# Mutating a nanobody against a plant ubiquitin-like domain

The target is a ubiquitin-like domain-containing protein from Magnoliopsida.

Target sequence: MAMFIRVKRSKTTYFIQCEPTEKILEIKQKLYSLIDEPVENQRLILLATGDILDDLKTLAEQKVENDAIVALTLRKGNNEFEDINIEKPEDHRNSSEVDAD

Starting nanobody, numbered sequentially rather than by an antibody scheme: EVQLVESGGGLVQPGGSLRLSCAASGFTFSESLMSWVRQAPGKGLEWVAVITQDGSYKDYVDSVKGRFTISRDNAKKSLYLQMNSLRAEDTAVYYCARVEGAISLQGGKGSYVRGQGTLVTVSS

This is the structural model for those sequences.
Amino acid sequence: MAMFIRVKRSKTTYFIQCEPTEKILEIKQKLYSLIDEPVENQRLILLATGDILDDLKTLAEQKVENDAIVALTLRKGNNEFEDINIEKPEDHRNSSEVDAD
Amino acid sequence: EVQLVESGGGLVQPGGSLRLSCAASGFTFSESLMSWVRQAPGKGLEWVAVITQDGSYKDYVDSVKGRFTISRDNAKKSLYLQMNSLRAEDTAVYYCARVEGAISLQGGKGSYVRGQGTLVTVSS
Repeated sequence: MAMFIRVKRSKTTYFIQCEPTEKILEIKQKLYSLIDEPVENQRLILLATGDILDDLKTLAEQKVENDAIVALTLRKGNNEFEDINIEKPEDHRNSSEVDAD
Repeated sequence: EVQLVESGGGLVQPGGSLRLSCAASGFTFSESLMSWVRQAPGKGLEWVAVITQDGSYKDYVDSVKGRFTISRDNAKKSLYLQMNSLRAEDTAVYYCARVEGAISLQGGKGSYVRGQGTLVTVSS
């Protein structure tokens, strides 16, 4: 059954078409094609629970459901992962003209 | 065999509107993320918009936000792009795309299957 997840980092959302039987490693491989960061530099965190997702387990095994929001953090130059940082995508500086709502 | 046939392109003046359509066949349309991409003359491909399978979530490249609206009709296996307030820089061949795996609008990358495109020319 086809599903999607929203992987978020900073101002960027990555829409990942996937299936519940896919492992997190497969998700990271799809992300590699988008961000040119190897799998070992990626960490995925399910925002609803704060759980770091295990590469060898499937989306279903880790209760990642359709339309889930998953944080992406990247390994820094000091070999540690960055903290979660997710910003609203509206901030390319000035996309505010629909503020009447 | 996957087929995507775009239509609705043409010549329009700046400030005008145009509605693009895409007829899809050869796959389960309602199970696919869909997107519009465009290619201006002499330039690379630019992701324009993405819509989720049931239409509940949409996103756009910043340059078209507020002017373009992506939509889909799963019963008719059709994808649409309503383009308002058109500008000269919107001139491009527009392609209907079925997303293969993943995309990022802000990163300008993704894998897709696309049609042959429909030309939109915005010129005074």

Every structure and effect described here comes from computer prediction, not from measurement.

## 1. Gly101→Pro

Gly101→Pro, in the binder's CDR3, is predicted to be detrimental to binding. In the starting design, our first baseline, Gly101 makes a backbone-to-backbone hydrogen bond with Gln17 on a target strand. Proline lacks an amide hydrogen and restricts the backbone, so it may disturb that pairing. The mutant cannot be placed reliably on the target, however, so its contacts are unknown. The baseline stays.

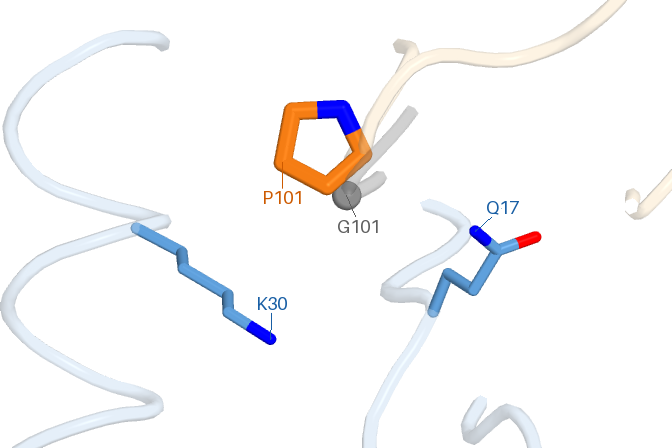
Gly101→Pro near target Gln17 and Lys30, with the old side chain in gray, the new one in orange and target residues in blue. These views use one predicted model apiece and draw its polar contacts as dashes; a bond that most other predictions lack is treated as absent in the text.

## 2. Leu33→Asn, Gly101→Tyr and Ala102→Trp

This triple mutant's predicted grip on the target is looser than before. In the baseline, Leu33 of CDR1 rests against target Phe4, Phe15 and Gln17, while Ala102 of CDR3 meets target Ile16 and Leu34.

The mutations put a polar group at a largely hydrophobic contact and two big rings where the loop had its smallest residues. Either could be costly, but without a trustworthy model of the complex we cannot assign blame. None is kept.

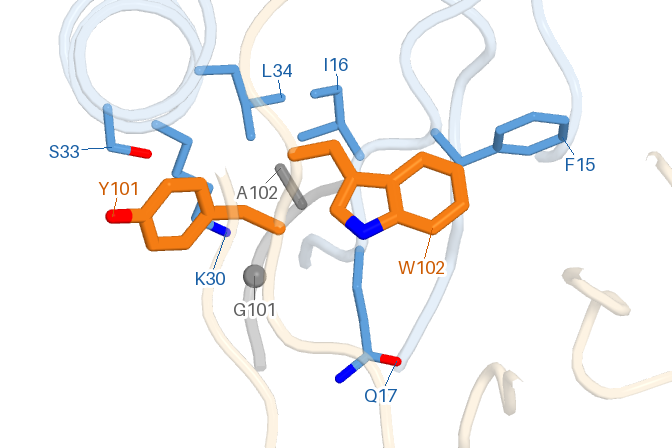
Gly101→Tyr and Ala102→Trp, laid onto the baseline's pose, near target Phe15, Ile16, Gln17, Lys30, Ser33 and Leu34.

## 3. Gly101→Arg

With Gly101→Arg, the binder is predicted to hold the target less tightly. Again no dependable pose emerges. Arginine, unlike proline, retains the amide hydrogen, so a missing donor cannot explain both results. More likely, pairing with target Gln17 benefits from glycine's small size or backbone freedom. Glycine stays.

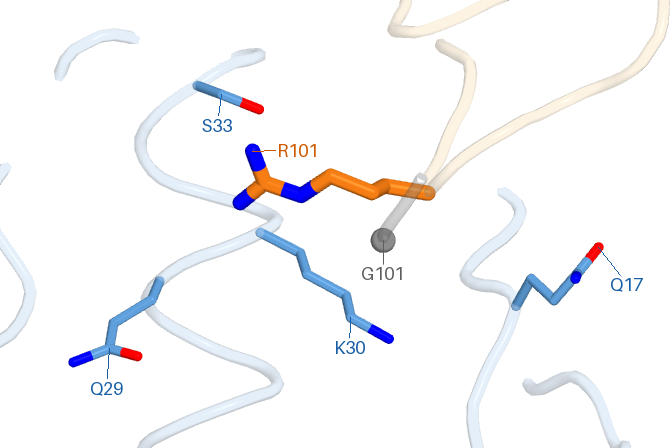
Gly101→Arg with target Gln17, Gln29, Lys30 and Ser33.

## 4. Ser32→Tyr

The model suggests that Ser32→Tyr leaves affinity for the target far higher than before. The residue's own contacts do not explain this, since serine and tyrosine both only graze target Gln17.

The gains lie elsewhere. Binder Glu31 now makes a backbone hydrogen bond to target Gln17, and binder Gln53 hydrogen-bonds to both Gln17 and the backbone of target Met3. The ring may act indirectly, settling CDR1 and CDR2 where their polar groups can reach the target. This mutant becomes the baseline.

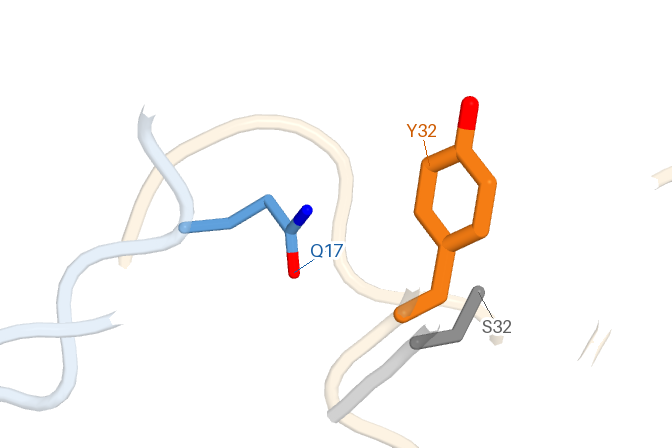
Ser32→Tyr beside target Gln17.

## 5. Tyr112→Phe

At first look, Tyr112→Phe seems binding-neutral in the prediction. This CDR3 position has no persistent contact with the target before or after, so removing its hydroxyl plausibly matters little. A hydrogen bond appears between binder Tyr57 and target Arg6, but brings no clear advantage. The baseline keeps Tyr112.

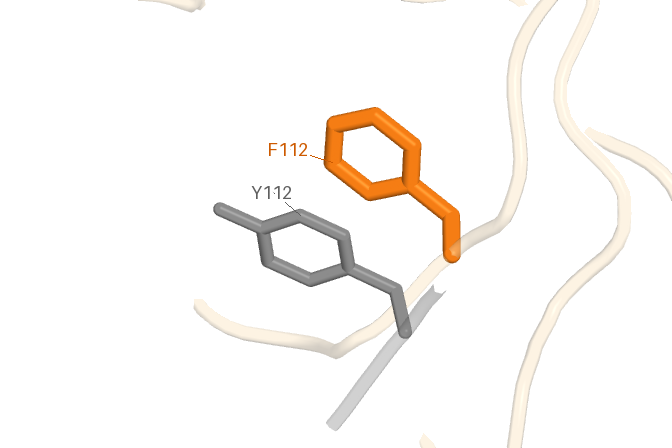
Tyr112→Phe, with no target residue near enough to be drawn.

## 6. Thr52→Asn, Asp59→Leu and Gly101→Arg

Together, these mutations appear strongly detrimental to predicted binding. In CDR2, Asn52 lies against target Phe4 as threonine did, and Leu59 keeps the contact with target Phe15 while adding Asp91 and His92. Binder Arg101 retains the backbone bond to target Gln17 and also reaches target Lys30.

More contacts need not mean a better interface. Arg101 brings a positive charge near a lysine and was unfavorable alone, which makes it a reasonable suspect, although the CDR2 mutations may contribute. All three are dropped.

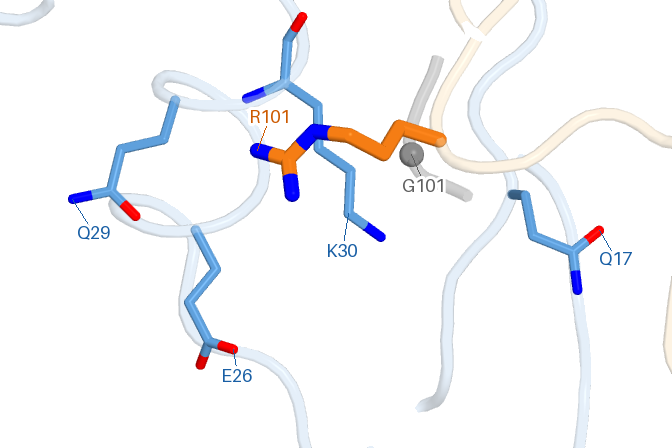
Gly101→Arg with target Gln17, Glu26, Gln29 and Lys30.

## 7. Tyr32→Ser and Gln106→Glu

This double mutant's modelled grip is looser than the baseline's. Binder position 32 still only brushes target Gln17, but binder Gln53 loses its hydrogen bond to the backbone of target Met3, while gaining contact with Ala2. In CDR3, Gln106 rested on target Thr12, whereas Glu106 only skims Lys11 and Thr12.

The lost bond arrived with Tyr32, which points toward the reversion, though this pair alone cannot separate the two effects. The baseline is unchanged.

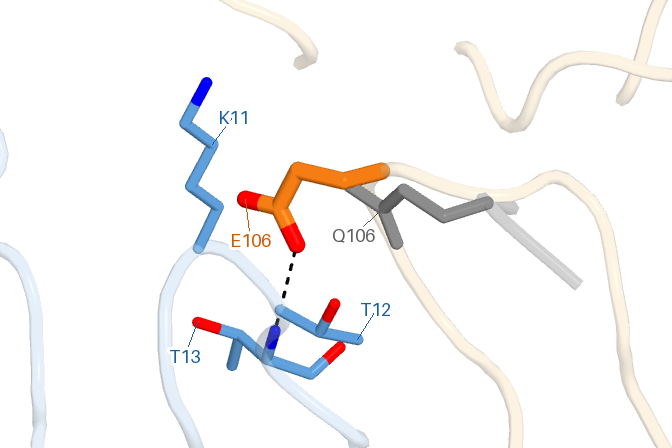
Gln106→Glu near target Lys11, Thr12 and Thr13.

## 8. Tyr32→Leu and Gly101→Ser

With Tyr32→Leu and Gly101→Ser, the binder is expected to bind less tightly. Leu32 makes fuller contact with target Gln17 than tyrosine did, and Ser101 keeps its backbone bond to Gln17 while touching target Lys30.

The surrounding network shifts. Target Gln17 gains hydrogen bonds from the backbones of binder Val99 and Glu100 but loses those from Glu31 and Gln53, and binder Leu33 leaves target Phe15. This seems a poor exchange, and either mutation could cause it. Neither is kept.

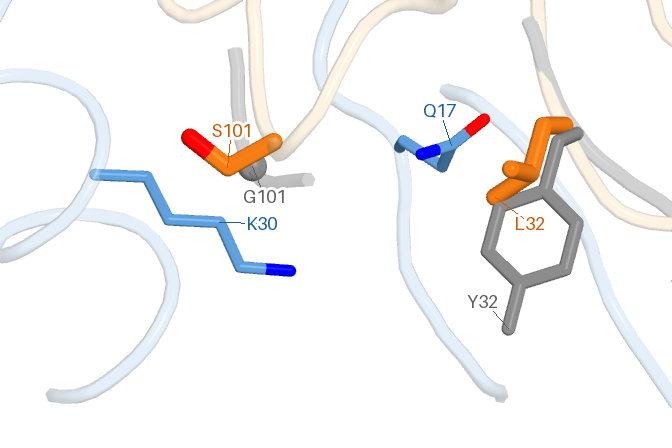
Gly101→Ser and Tyr32→Leu with target Gln17 and Lys30.

## 9. Thr52→Phe, Glu100→Tyr and Gln106→Thr

The model suggests that these three mutations leave affinity far lower than before. Their own contacts change little: Phe52 still meets target Phe4, Tyr100 only grazes target Gln17 and Lys30, and Thr106 stays on target Thr12.

Binder Gln53 does lose its bond to the backbone of target Met3. A bulky ring next door at position 52 might displace it, but that mutation is not isolated, and the contacts hardly account for so large a drop. The baseline stands.

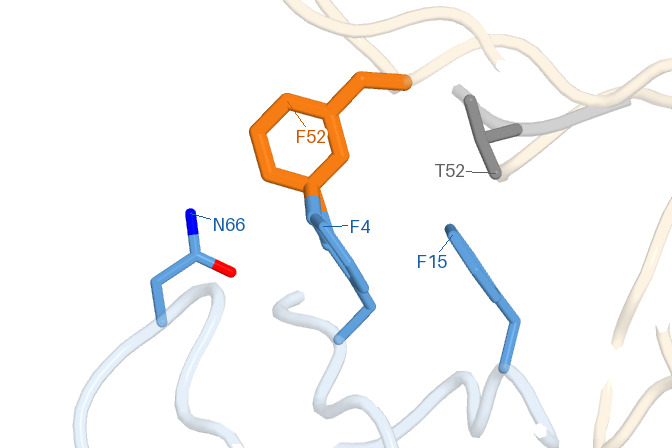
Thr52→Phe near target Phe4, Phe15 and Asn66.

## 10. Gln106→Glu

Taken alone, Gln106→Glu seems neutral for predicted binding. The binder trades firm contact with target Thr12 for a light touch on Lys11 and Thr12, and the new negative charge forms no salt bridge with the lysine. Close packing here therefore seems dispensable, which strengthens the case that losing Tyr32 hurt mutant 7. The baseline keeps Gln106.

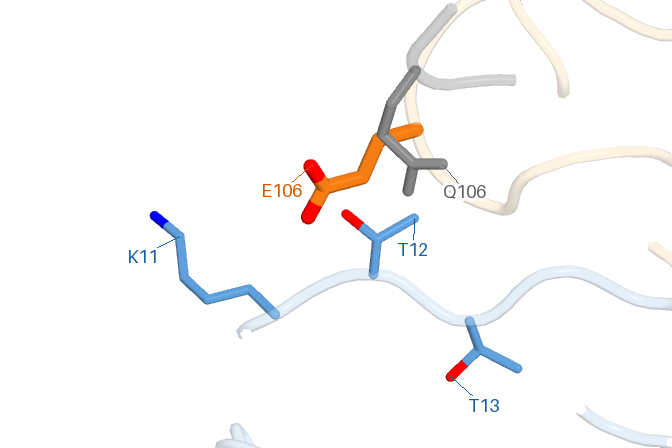
Gln106→Glu beside target Lys11, Thr12 and Thr13.

## 11. Tyr32→Ser and Gln106→Asp

Tyr32→Ser with Gln106→Asp is computed to be detrimental to binding. Ser32 remains at the fringe of target Gln17, and the short Asp106 scarcely reaches target Thr12. Elsewhere, binder Leu33 loses target Phe15, and binder Gln53 loses its hydrogen bond to Gln17.

Aspartate is not tested alone, but a pattern is emerging: whenever serine or leucine replaces Tyr32, Gln53 gives up a hydrogen bond. Both mutations are discarded.

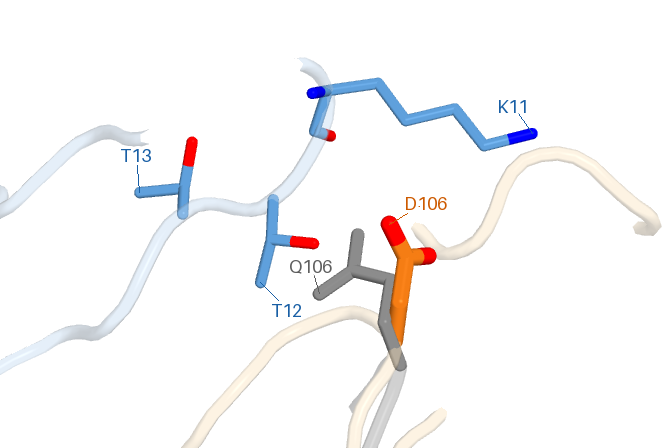
Gln106→Asp near target Lys11, Thr12 and Thr13.

## 12. Ile103→Trp

The Ile103→Trp mutant's predicted grip is looser than before. This CDR3 residue keeps its backbone-to-backbone hydrogen bond with target Phe15. Its neighbor Ala102, however, loses Ile16 on the target strand and touches Lys30 on the helix instead. The large indole may push the loop away from a well-fitted hydrophobic contact. Ile103 stays in the baseline.

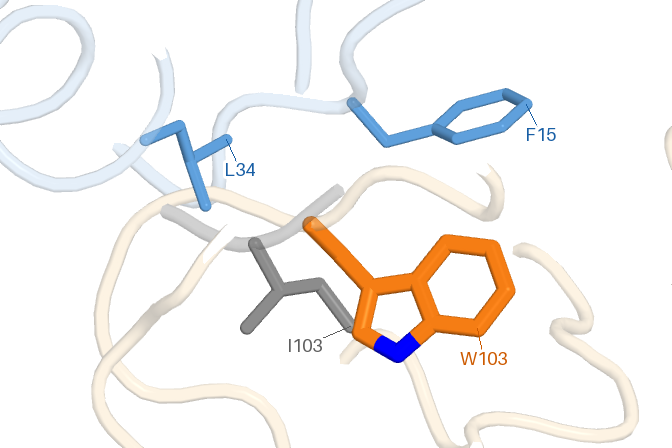
Ile103→Trp with target Phe15 and Leu34.

## 13. Thr52→Ser, Glu100→Leu and Tyr112→Phe

With these three mutations, the binder is predicted to bind the target more tightly. Ser52 keeps threonine's contact with target Phe4, Leu100 is as marginal to target Gln17 as glutamate was, and Phe112 has no lasting target contact. The one addition is that binder Gln53 now nestles against target Met3.

Removing a methyl group at position 52 might let CDR2 sit closer, or leucine might alter how CDR3 settles. Tyr112→Phe was neutral alone, but we cannot credit any one mutation. All three enter the new baseline.

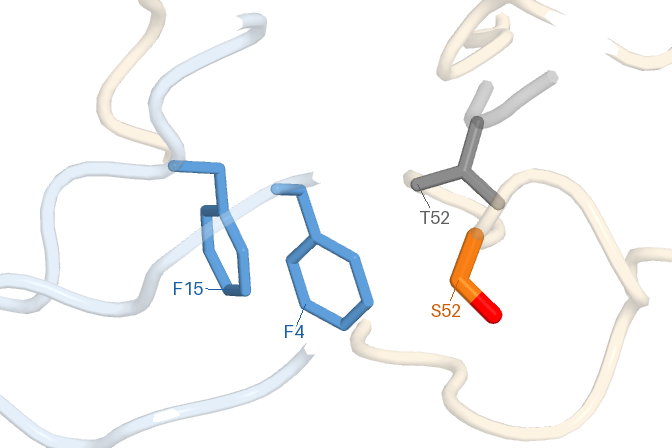
Thr52→Ser beside target Phe4 and Phe15.

## 14. Leu33→Phe and Gly101→Phe

The model suggests that this pair leaves affinity far below the baseline's. Binder Leu33 had fitted against target Phe4, Phe15 and Gln17, and both mutated positions had made backbone hydrogen bonds to Gln17. No reliable pose is found for the mutant.

An aromatic target patch does not necessarily have room for more rings. Crowding is plausible, especially given the earlier results at position 101, but cannot be confirmed. Neither mutation is carried forward.

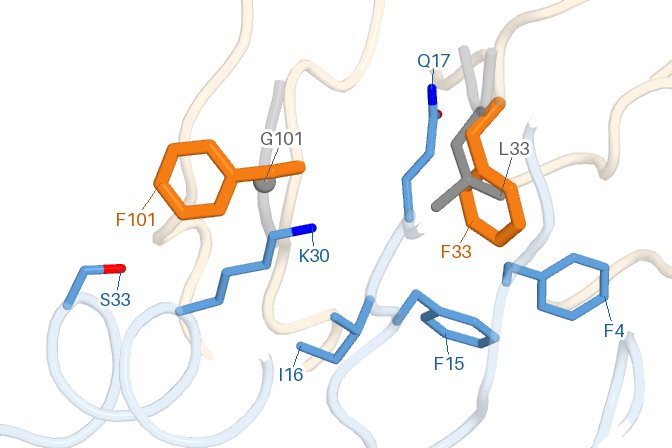
Leu33→Phe and Gly101→Phe with target Phe4, Phe15, Ile16, Gln17, Lys30 and Ser33.

## 15. Ser104→Thr and Gly110→Tyr

In short, Ser104→Thr with Gly110→Tyr seems to hurt predicted binding badly. Thr104 keeps serine's contact with target Tyr14 and adds a hydrogen bond to the backbone of Thr13. Tyr110, like glycine, only brushes target Leu34, and binder Lys109 gains a salt bridge with target Asp36.

These contacts do not explain the loss. Adding a branched side chain and replacing a glycine could strain CDR3, but that is conjecture. The baseline remains.

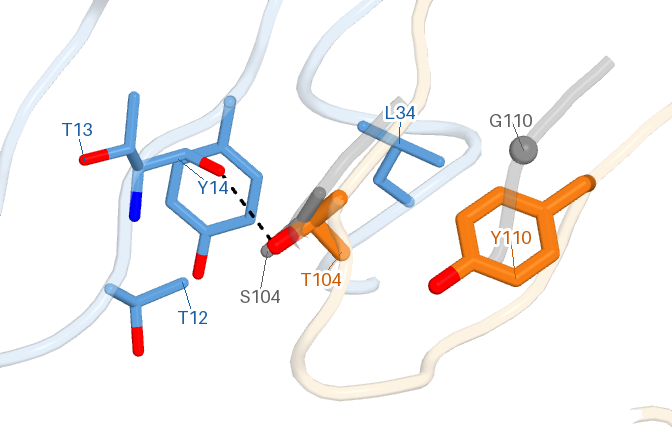
Ser104→Thr and Gly110→Tyr near target Thr12, Thr13, Tyr14 and Leu34.

## 16. Val50→Ala

Val50→Ala appears detrimental to binding in the model. Valine in CDR2 sits against target Phe15, whereas alanine makes no steady contact. Trimming two methyl groups probably leaves a gap beside the ring, so at this position smaller is not better. Val50 is retained.

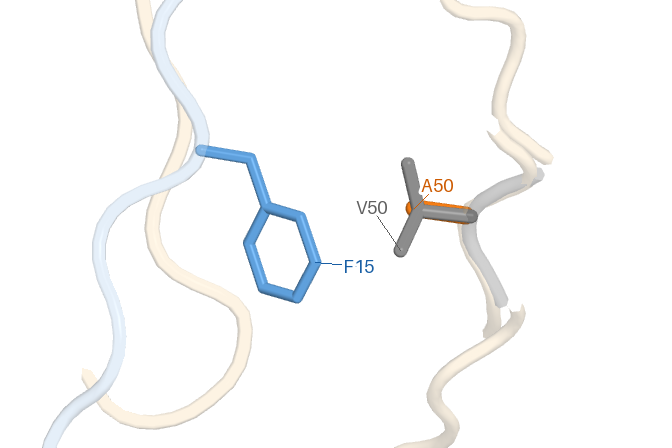
Val50→Ala beside target Phe15.

## 17. Tyr32→Phe and Ile103→Tyr

This mutant's computed grip is much looser than before. In the current baseline, binder Tyr32 lies against target Gln17, and Phe32 does the same. Tyr103 keeps the backbone bond to target Phe15 but loses isoleucine's packing against it.

Binder Ala102 again moves from target Ile16 to Lys30, as it did with Trp103. That repetition implicates the ring at position 103, although losing the Tyr32 hydroxyl may also matter. A new salt bridge from binder Lys58 to target Asp99 does not compensate, and both mutations are dropped.

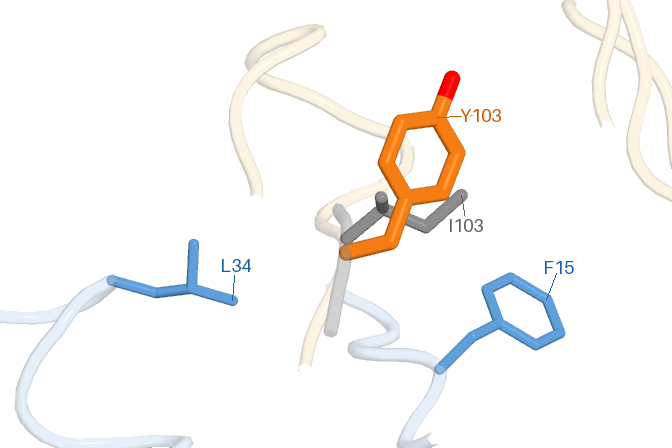
Ile103→Tyr with target Phe15 and Leu34.

## 18. Ile103→Met and Gln106→Glu

With Ile103→Met and Gln106→Glu, the binder is predicted to hold the target more tightly. Met103 preserves both the backbone bond and the packing with target Phe15. Glu106 only grazes target Thr12, giving up the closer contact there and the hydrogen bond to the Thr13 backbone that glutamine makes in this baseline.

No new contact explains the gain. Flexible, unbranched methionine may fit Phe15 better, and Gln106→Glu was neutral alone. That test used an earlier baseline, however, so the attribution is tentative. Both mutations are kept.

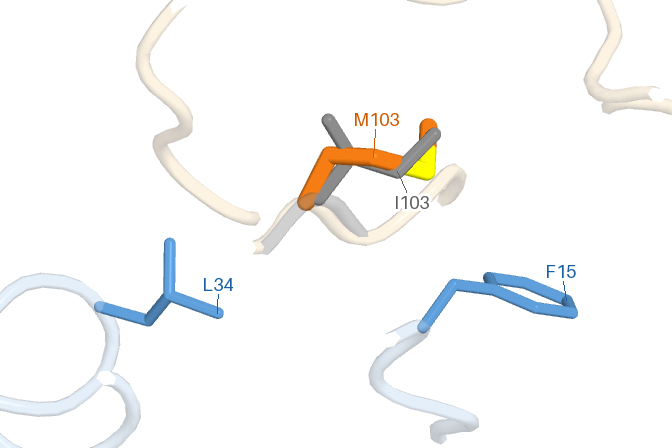
Ile103→Met with target Phe15 and Leu34.

## What this target wants from a binder

The best design overall is mutant 18: EVQLVESGGGLVQPGGSLRLSCAASGFTFSEYLMSWVRQAPGKGLEWVAVISQDGSYKDYVDSVKGRFTISRDNAKKSLYLQMNSLRAEDTAVYYCARVLGAMSLEGGKGSFVRGQGTLVTVSS

It carries Ser32→Tyr, Thr52→Ser, Glu100→Leu, Ile103→Met, Gln106→Glu and Tyr112→Phe. Its interface is modelled with confidence, and its predicted binding is far better than the starting design's.

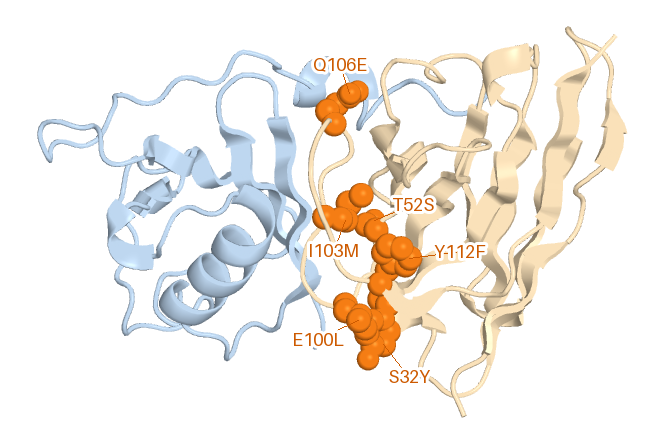
The whole final complex, with the target in pale blue, the binder in pale orange and side chains that differ from the start as orange spheres.

The predictions favor a CDR3 that runs along the target strand, with binder positions 101 and 103 pairing backbone to backbone with target Gln17 and Phe15. Glycine is preferred at 101, where every mutant with a replacement fares worse. Alanine at 102 fits against target Ile16 and Leu34, and 103 suits methionine or isoleucine rather than a large ring.

They also favor hydrophobic cover for target Phe4 and Phe15, supplied by binder Leu33, Val50 and Tyr57, alongside a small serine or threonine at 52. Tyrosine at binder position 32 gives the clearest single gain, apparently by helping Glu31 and Gln53 hydrogen-bond to target Gln17, and Gln53 to target Met3. Binder positions 106 and 112 tolerate glutamate and phenylalanine, respectively.

On this computed evidence, avoid shrinking Val50, giving up Tyr32, replacing Gly101 or placing aromatics at 103. Mutations at Leu33, Ala102, Ser104 and Gly110 also deserve caution, though they are seen only in combinations. Preserving the strand pairing and the fit around the two target phenylalanines appears to matter more than adding contacts elsewhere.